Binder substitutions against the arginine repressor

A tryptophan sits on a strand of the arginine repressor from Gammaproteobacteria, offering its broad ring to a binder. Leucines, isoleucines and a phenylalanine accompany it, and the site also includes arginines and accessible backbone groups.

Target sequence: MKEFDDYSTKEQKQLAICQRLITEKSYLSQEALRRDLQQHGFTGISQSTVSRLLKLLGAIKIRNTKGQKIYSVNPQSRPAPDAARSIAEMVVSVEHNSEFILIHTAAGYGRAVARILDYHALPEVLGVIAGSSIVWVAPRVVQRTGLVHKQINYLFKMN

Starting binder sequence: MEFPFDGWTVKKLIEQKAFMLKYLKIILASDMLTEQQKKELEDDILERVSTIEEYLPIQIKKENS

Predicted structure:
């Protein structure tokens, strides 16, 4: 349990604010996003950090109704149900090898946790398979297993 | 929602079925899983493949109309 206390990091705070900003505003460039992040307390945040935050959030460029390319979470993403936070608390650990991620859950919560993943529609995830206390997660590209692992840790706020 | 079909295309349904069948052998051979966990994951695959096969012709007609 103590090995997961580190998920409350500066990076998690940056991810949360970045996610909120791209949900609330239309950013045509990463520089515009970087400037707003600076105004929210991340003085000196680099362009490479903004790029990494967008990657960890699974953000993609999409066209809005005006034809502008903006940064957004996956449009296939849907709001998680009201119980999502209490379900996320049932995640015990998240581990991975070079090819897949395993999420260990309290008994009986595997399918509920897998459903939360499906609502978020992370673009780097090919699919999930669930048991009673385990969820198997396949990355679309095995070289990105570590990225997907970090995305899942952020999603379930492992701390 | 037990199976997240909302917004799924025929392409997505086919892709997910192929994904589950591909990984069945990998899951059963894994040394990171107990035998009970392997059985639970196998059961989930079979249930979801069956559901996909039930819905696939419905979605094909929807996309062809």
């Amino acid at each position: 349990m103590k090995e997961f206390d580190d998920y409350s990091t500066k990076e998690q705070k940056q991810l949360a604010i970045c996610q909120r900003l791209i949900t609330e505003k239309s950013y045509l460039s990463q520089e515009a996003l970087r400037r707003d992040l600076q105004q929210h307390g991340f003085t000196g945040i680099s362009q490479s950090t903004v790029s990494r935050l967008l990657k960890l959030l699974g953000a993609i460029k999409i066209r809005n109704t005006k034809g502008q390319k903006i940064y957004s979470v996956n449009p296939q993403s849907r709001p998680a149900p009201d119980a999502a936070r209490s379900i996320a608390e049932m995640v015990v650990s998240v581990e991975h090898n070079s090819e897949f991620i395993l999420i260990h859950t309290a008994a009986g919560y595997g399918r509920a946790v897998a459903r939360i993943l499906d609502y978020h529609a992370l673009p780097e995830v090919l699919g999930v398979i669930a048991g009673s206390s385990i969820v198997w997660v396949a990355p679309r590209v095995v070289q990105r297993t570590g990225l997907v692992h970090k995305q899942i840790n952020y999603l379930f706020k492992m701390n | 929602m037990e199976f997240p079909f909302d917004g799924w295309t025929v392409k997505k349904l086919i892709e997910q079925k192929a994904f589950m069948l591909k990984y069945l052998k990998i899951i059963l051979a894994s040394d990171m899983l107990t035998e009970q966990q392997k059985k639970e994951l196998e059961d989930d695959i079979l249930e979801r493949v069956s559901t996909i096969e039930e819905y696939l012709p419905i979605q094909i007609k929807k996309e062809n109309s």

The minibinder has two helices and 65 residues, so every residue numbered above 65, including that tryptophan, Trp136, belongs to the target. All structures and binding effects here are computed predictions, not experimental measurements. Each step alters the reference, meaning the best design so far, and its substitutions carry forward only if the variant ranks better.

Step 1. P4R/E15F changes the binder's Pro4, a loop residue with no stable target contact, and Glu15 in helix 1, which lies against Leu126 and forms a salt bridge with Arg140. Is this pair expected to increase affinity for the target? Prediction: No; a large decrease is expected. The variant cannot be placed reliably on the target. Phenylalanine cannot supply a salt bridge, which may matter, but either substitution could be responsible.

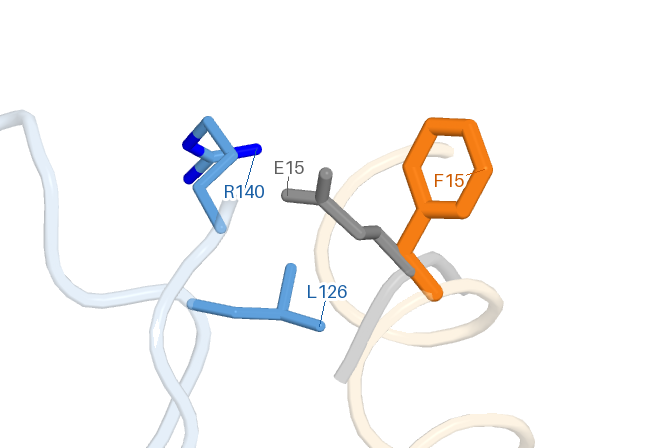
E15F is shown near target Leu126 and Arg140, with the old side chain gray, the new one orange and target residues blue. Each close-up shows one of several predicted models, with close polar atoms joined by dashes; the text follows the consensus of the predictions, so the two can differ.

Step 2. Suppose D6N/F19L/E40H were present. The binder's loop residue Asp6 grazes Arg78, Phe19 in helix 1 covers Leu126 through Ile129 and Ala138, and Glu40 in helix 2 hydrogen-bonds to the Ser132 backbone. Would this become a poorer binder? Prediction: No, about as good as before, so the reference stays. Asn6 and Leu19 make no lasting contact, while His40 rests against Gly131 and Ser132. The binder's Tyr23 gains Gly127 and Ile129, and its Arg48 also reaches Ile129, perhaps compensating for the missing ring.

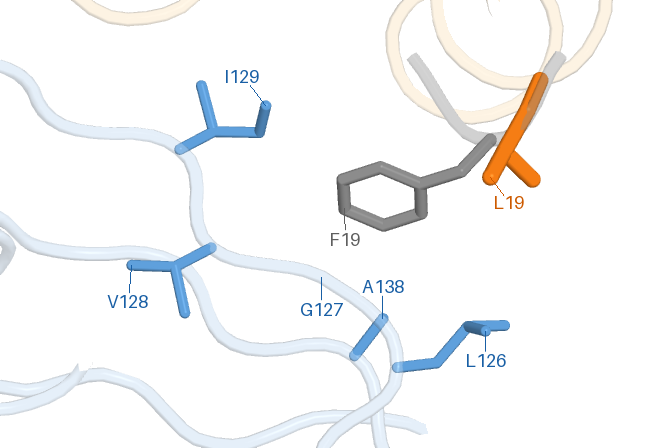
F19L is shown with target Leu126 through Ile129 and Ala138.

Step 3. M1D/E15D replaces Met1, which has no steady partner, and shortens Glu15, the partner of target Leu126 and Arg140. Would ordering it give me a better binder than I have now? Prediction: No, a much worse one is expected. Neither aspartate engages the target. Position 15 keeps its charge, so lost reach is a plausible cause, although the new acid at position 1 may contribute.

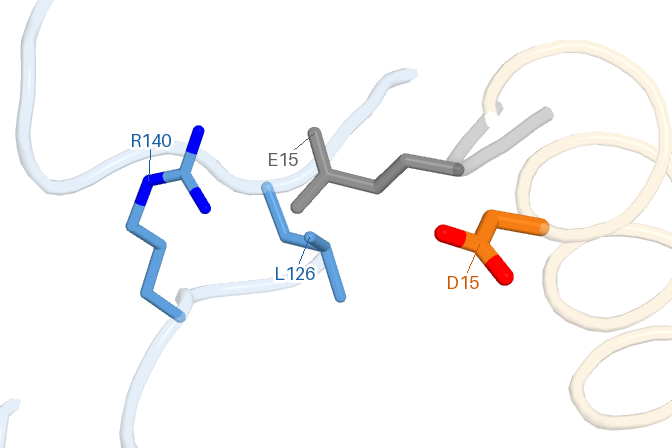
E15D is shown beside target Leu126 and Arg140.

Step 4. E15D/I26E again shortens the residue that meets Leu126 and Arg140, and adds a charge at Ile26, a helix 1 position without stable contact. Is it expected to increase affinity? Prediction: No; a large decrease is expected. Asp15 loses both partners, Glu26 only brushes Trp136, and the binder's Ile27 gains Ile129. The recurrence of E15D casts suspicion on it, but a carboxylate beside a hydrophobic ring could also be costly.

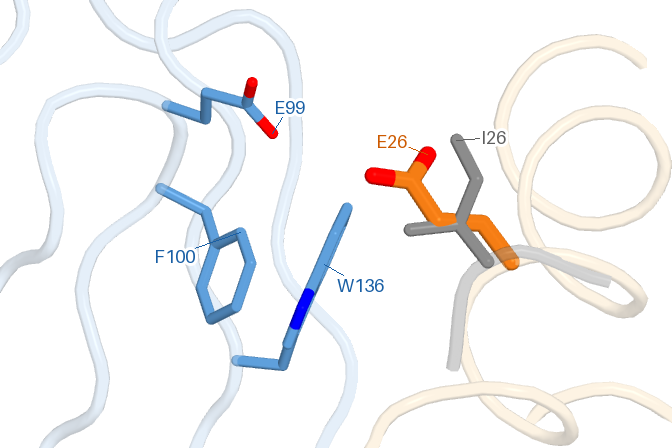
I26E is shown with target Glu99, Phe100 and Trp136.

Step 5. Suppose I27V/M32N/D44W were present. Ile27 in helix 1 touches Trp136, and Met32 in the connecting loop meets Asn97, Phe100 and Leu102. Asp44 in helix 2 pairs with Arg111, lies against Ile129 and hydrogen-bonds to the Ala130 backbone. Would the binder become poorer? Prediction: Yes, far poorer, with no dependable bound structure. Reduced hydrophobic coverage and a bulky ring in place of a small acid are both plausible causes.

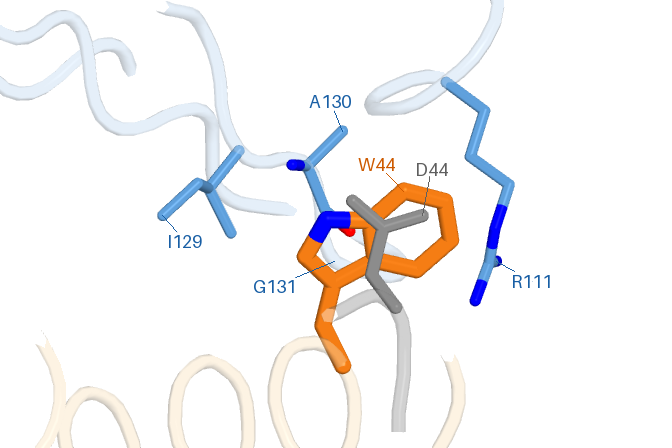
D44W is shown with target Arg111, Ile129, Ala130 and Gly131.

Step 6. I14R/L21Y/S30T changes Ile14 and Leu21, helix 1 residues without steady target contacts, and loop residue Ser30, which grazes Phe100. Would ordering it give me a better binder? Prediction: Yes, a better binder is expected, and it becomes the reference. Thr30 settles against Phe100, while Arg14 and Tyr21 stay unengaged. The binder's Tyr23 takes over Gly127 and Ile129 from Phe19, which also leaves Ala138. Threonine's extra methyl group may suit the aromatic ring, though its effect is not isolated.

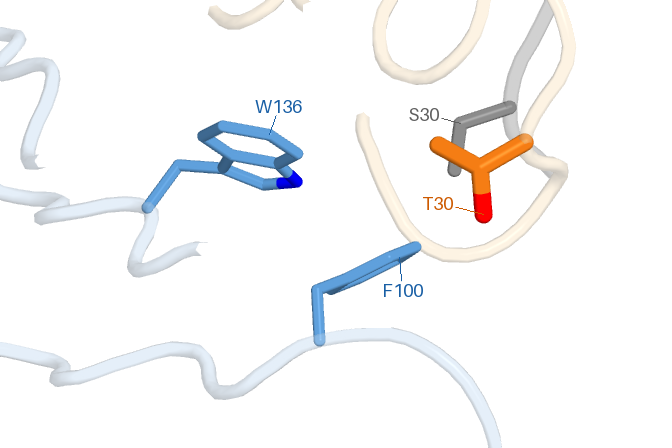
S30T is shown near target Phe100 and Trp136.

Step 7. S50A removes the hydroxyl from Ser50, a helix 2 residue with no regular target contact. Is it expected to increase affinity? Prediction: No; essentially no change is expected, and the reference keeps serine. Alanine finds no partner either, probably because this position lies away from the interface.

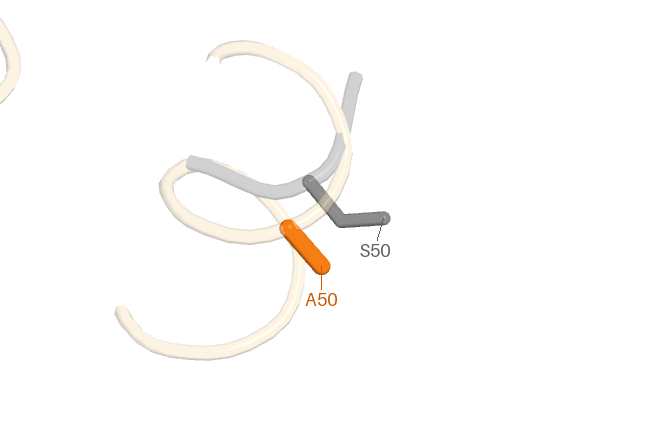
S50A is shown with no target residue close enough to draw.

Step 8. Suppose Q16E were present in helix 1, where Gln16 hydrogen-bonds to the Leu126 backbone. Would the binder become poorer? Prediction: Yes, a poorer one. Glu16 holds no contact, and the salt bridges from binder Glu15 to Arg140 and binder Glu47 to Arg111 disappear. Glutamate is similar in size but trades a hydrogen-bond donor for a negative charge, which may be unwelcome near backbone oxygens.

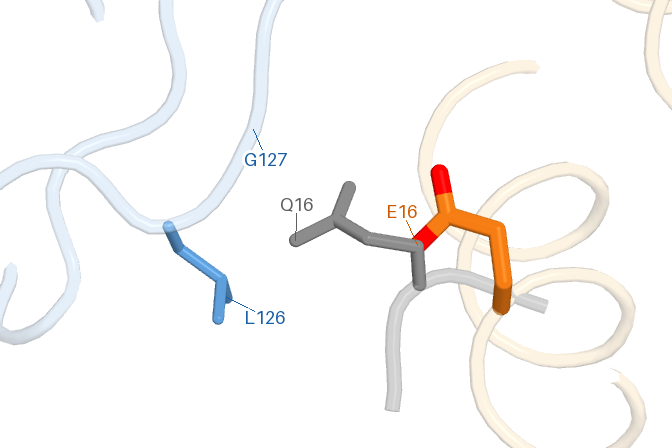
Q16E is shown beside target Leu126 and Gly127.

Step 9. E15Y/M20I/Y23M alters helix 1, where Glu15 pairs with Arg140 and Met20 touches Ile129. Tyr23 hydrogen-bonds to the backbone of Leu126 and Gly127 and also lies against Ile129, Trp136 and Ala138. Would ordering it give me a better binder? Prediction: No, a much worse one, for which no reliable complex emerges. Losing the well-connected tyrosine is a likely contributor, but the other substitutions cannot be excluded.

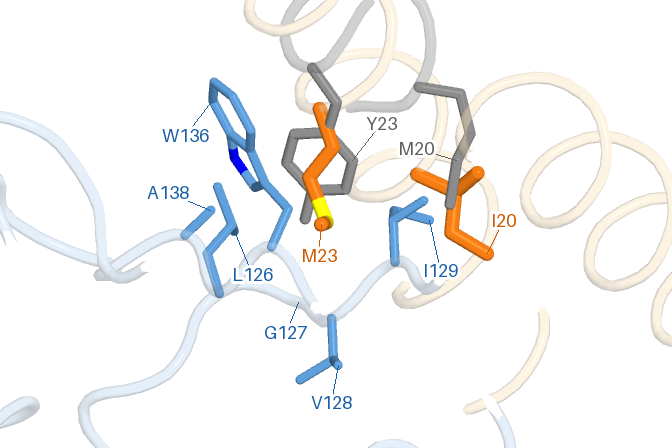
Y23M and M20I are shown with target Leu126 through Ile129, Trp136 and Ala138.

Step 10. Q16E/L46Y changes Gln16, bonded to the Leu126 backbone, and Leu46, an unengaged helix 2 residue. Is the pair expected to increase affinity? Prediction: No; a decrease is expected. Neither new side chain makes steady contact. The binder's Glu40 gains packing against Ser132, but Glu15 loses its salt bridge and Tyr23 its packing against Gly127. The resemblance to step 8 suggests that Q16E accounts for the decline.

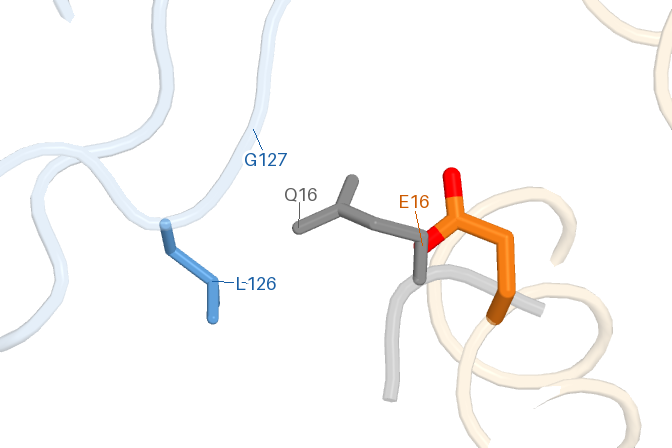
Q16E is shown with target Leu126 and Gly127.

Step 11. Suppose Y23V/D44W were present. Tyr23 spans the surface from Leu126 to Trp136, while Asp44 links Arg111 with the Ala130 backbone. Would the binder become poorer? Prediction: Yes, far poorer, and its position on the target is uncertain. Valine lacks tyrosine's reach and tryptophan lacks aspartate's charge, so both helices may lose an anchor.

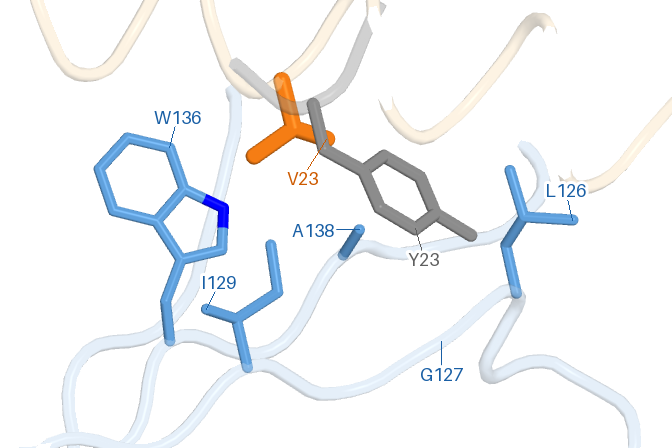
Y23V is shown with target Leu126, Gly127, Ile129, Trp136 and Ala138.

Step 12. F3W/R48A enlarges Phe3, a loop residue without stable contact, and truncates Arg48 in helix 2, which hydrogen-bonds to the Val128 backbone. Would ordering it give me a better binder? Prediction: No, a much worse one is expected. No trustworthy bound arrangement is found. Alanine's side chain cannot make that bond, a reasonable explanation, although F3W may share the blame.

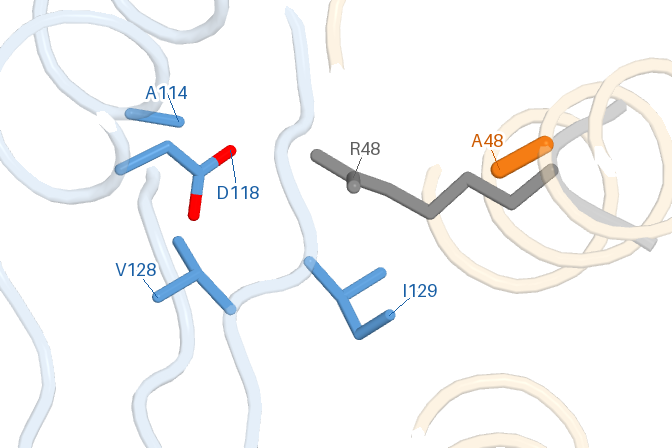
R48A is laid onto the earlier design's pose, near target Ala114, Asp118, Val128 and Ile129.

Step 13. Y23F/E40R removes the hydroxyl from Tyr23, bonded to the backbone of Leu126 and Gly127, and reverses the charge of Glu40, bonded to the Ser132 backbone. Is it expected to increase affinity? Prediction: No; a large decrease is expected. The complex is too uncertain to assign contacts. Backbone hydrogen bonds may be lost on both helices, so the hydroxyl's own value remains unresolved.

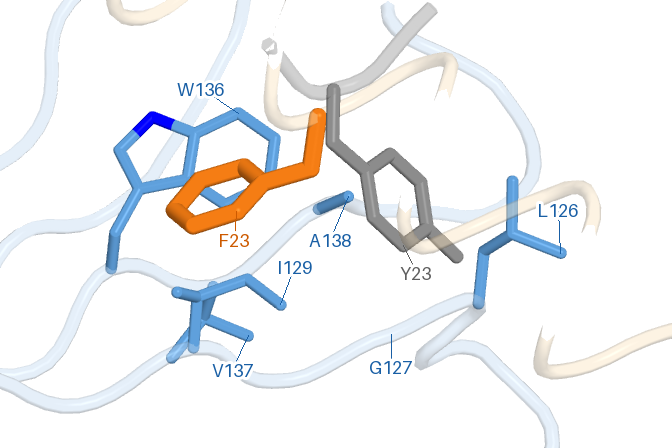
Y23F is laid onto the earlier design's pose, near target Leu126, Gly127, Ile129 and Trp136.

Step 14. Suppose F3E/M32V/L33Y were present. Phe3 has no steady partner, while in the connecting loop Met32 touches Glu95, Asn97, Phe100 and Leu102, and Leu33 meets Leu102 and Ile134. Would the binder become poorer? Prediction: Yes, much poorer, without a convincing placement on the target. Valine may be too short and tyrosine too bulky for this patch, but the three effects cannot be separated.

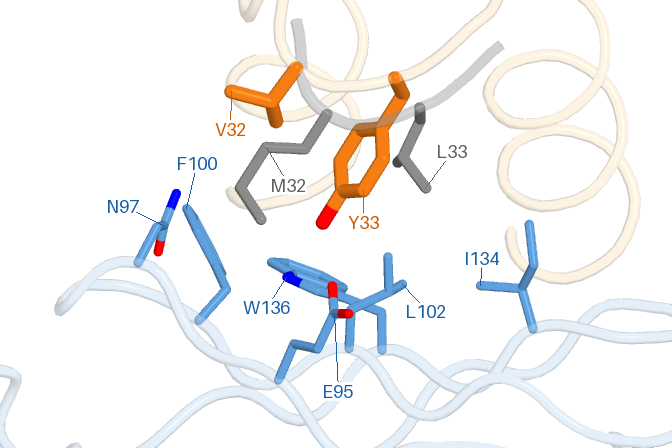
M32V and L33Y are shown with target Glu95, Asn97, Phe100, Leu102, Ile134 and Trp136.

Step 15. E40L puts leucine in place of Glu40, which hydrogen-bonds to the Ser132 backbone. Would ordering it give me a better binder? Prediction: No, a far worse one. This substitution alone leaves the binding geometry unresolved. Since histidine is tolerated among the changes of step 2, this target loop may need a suitably polar neighbor more than glutamate specifically.

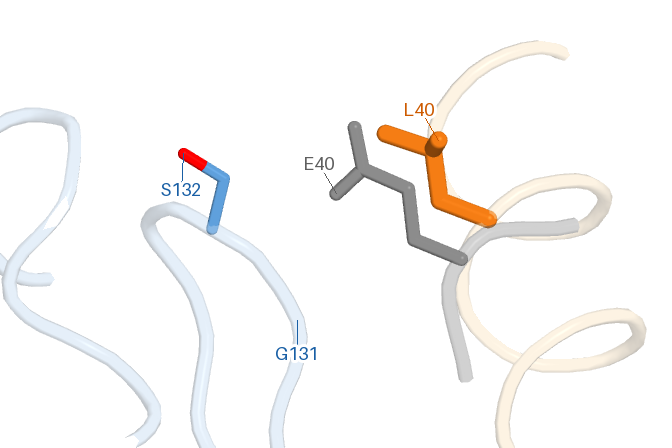
E40L is shown beside target Gly131 and Ser132.

Step 16. P4N/R14I replaces Pro4, now grazing Arg115 and Asp118, and returns the unengaged Arg14 to isoleucine. Is it expected to increase affinity? Prediction: Yes, an increase is expected, and this variant becomes the reference. Neither new residue contacts the target steadily. Binder Glu40 gains packing against Ser132, and Arg48 against Ile129, while the Glu15 salt bridge, the Gln16 hydrogen bond and Tyr23's packing against Leu126 are lost. These contacts do not readily explain the gain.

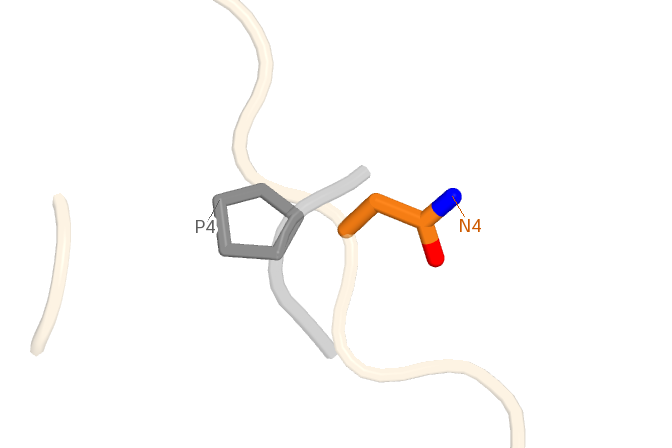
P4N is shown with the old binder laid onto the new pose and no target residue close enough to draw.

Step 17. Suppose F19L were present on its own. In this reference, Phe19 has no stable target contact. Would the binder become poorer? Prediction: No, a better one, which becomes the reference. Leu19 rests against Leu126, suggesting that the smaller hydrophobic side chain fits here. In step 2 it finds no such partner, so its benefit probably depends on the surrounding sequence.

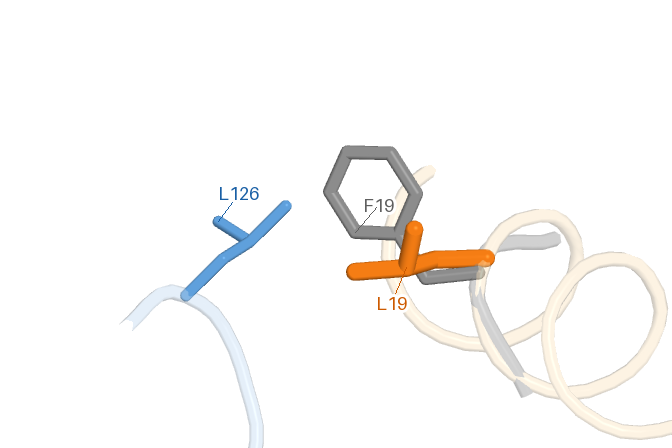
F19L is shown next to target Leu126.

Step 18. M1Y/T30Y/Q37Y puts tyrosines at Met1, now against Arg111, at Thr30, against Phe100, and at Gln37 in helix 2, against Ile134. Would ordering it give me a better binder? Prediction: No, a worse one. Tyr1 hydrogen-bonds to Arg111 and, through its backbone, to Asp118, and also touches Ala114, Val128 and Ala130. Tyr30 keeps Phe100, Tyr37 adds His104, and Glu40 bonds to Ser133. However, binder Met32 loses Glu95, Asn97 and Phe100, which may outweigh these additions.

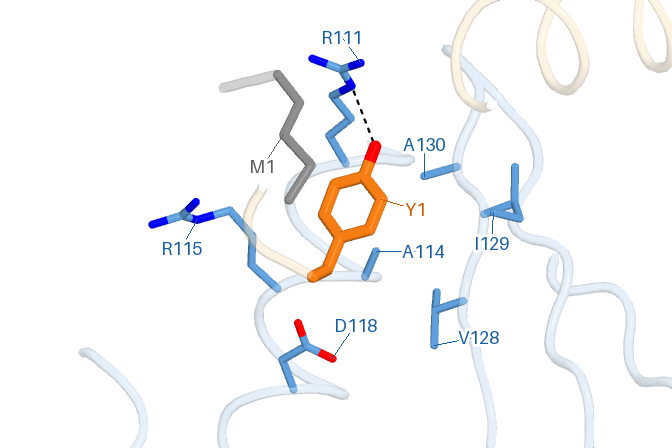
M1Y is shown with the old binder laid onto the new pose, near target Arg111, Ala114, Asp118, Val128 and Ala130.

The best design overall comes from step 17. It carries P4N/F19L/L21Y/S30T, has a confidently modelled interface and is predicted to bind far better than the start.

Final binder sequence: MEFNFDGWTVKKLIEQKALMYKYLKIILATDMLTEQQKKELEDDILERVSTIEEYLPIQIKKENS

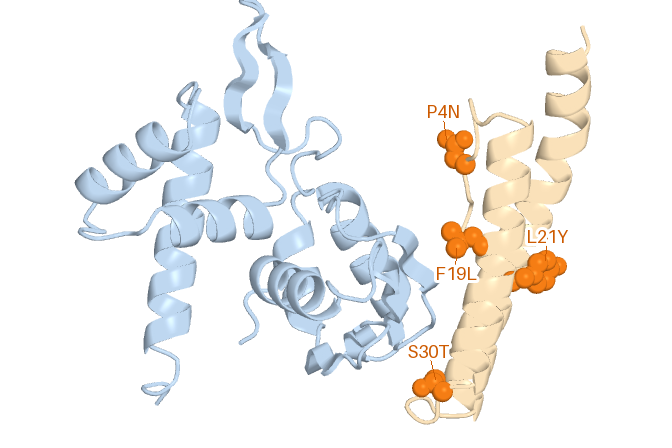
The final complex is shown with the target pale blue, the binder pale orange and side chains that differ from the start as orange spheres.

The predictions favor a binder that covers the target's Trp136, Ile129 and neighboring hydrophobic residues. Helix 1 does so with an aromatic Tyr23 and nonpolar Leu19, Met20, Ile26 and Ile27, while helix 2 adds Leu41 and Ile45. In the connecting loop, a small Thr30, a flexible Met32 and an aliphatic Leu33 suit the patch formed by Phe100, Leu102 and Ile134.

They also favor polar partners along helix 2: Glu40 for the Ser132 backbone, acidic Asp44 and Glu47 for Arg111, and Arg48 as a donor to the Val128 backbone. Single substitutions support leucine over phenylalanine at 19, glutamine over glutamate at 16 and glutamate over leucine at 40. The other preferences rest on modelled contacts or combined changes. Keeping Glu15 is prudent because every variant replacing it ranks far lower, even though its salt bridge is absent from the final model.

The predictions argue against combinations that replace Tyr23, put bulk at 44, or shorten Met32 or Arg48. Large aromatic side chains also call for caution, since they can add contacts while predicted binding falls.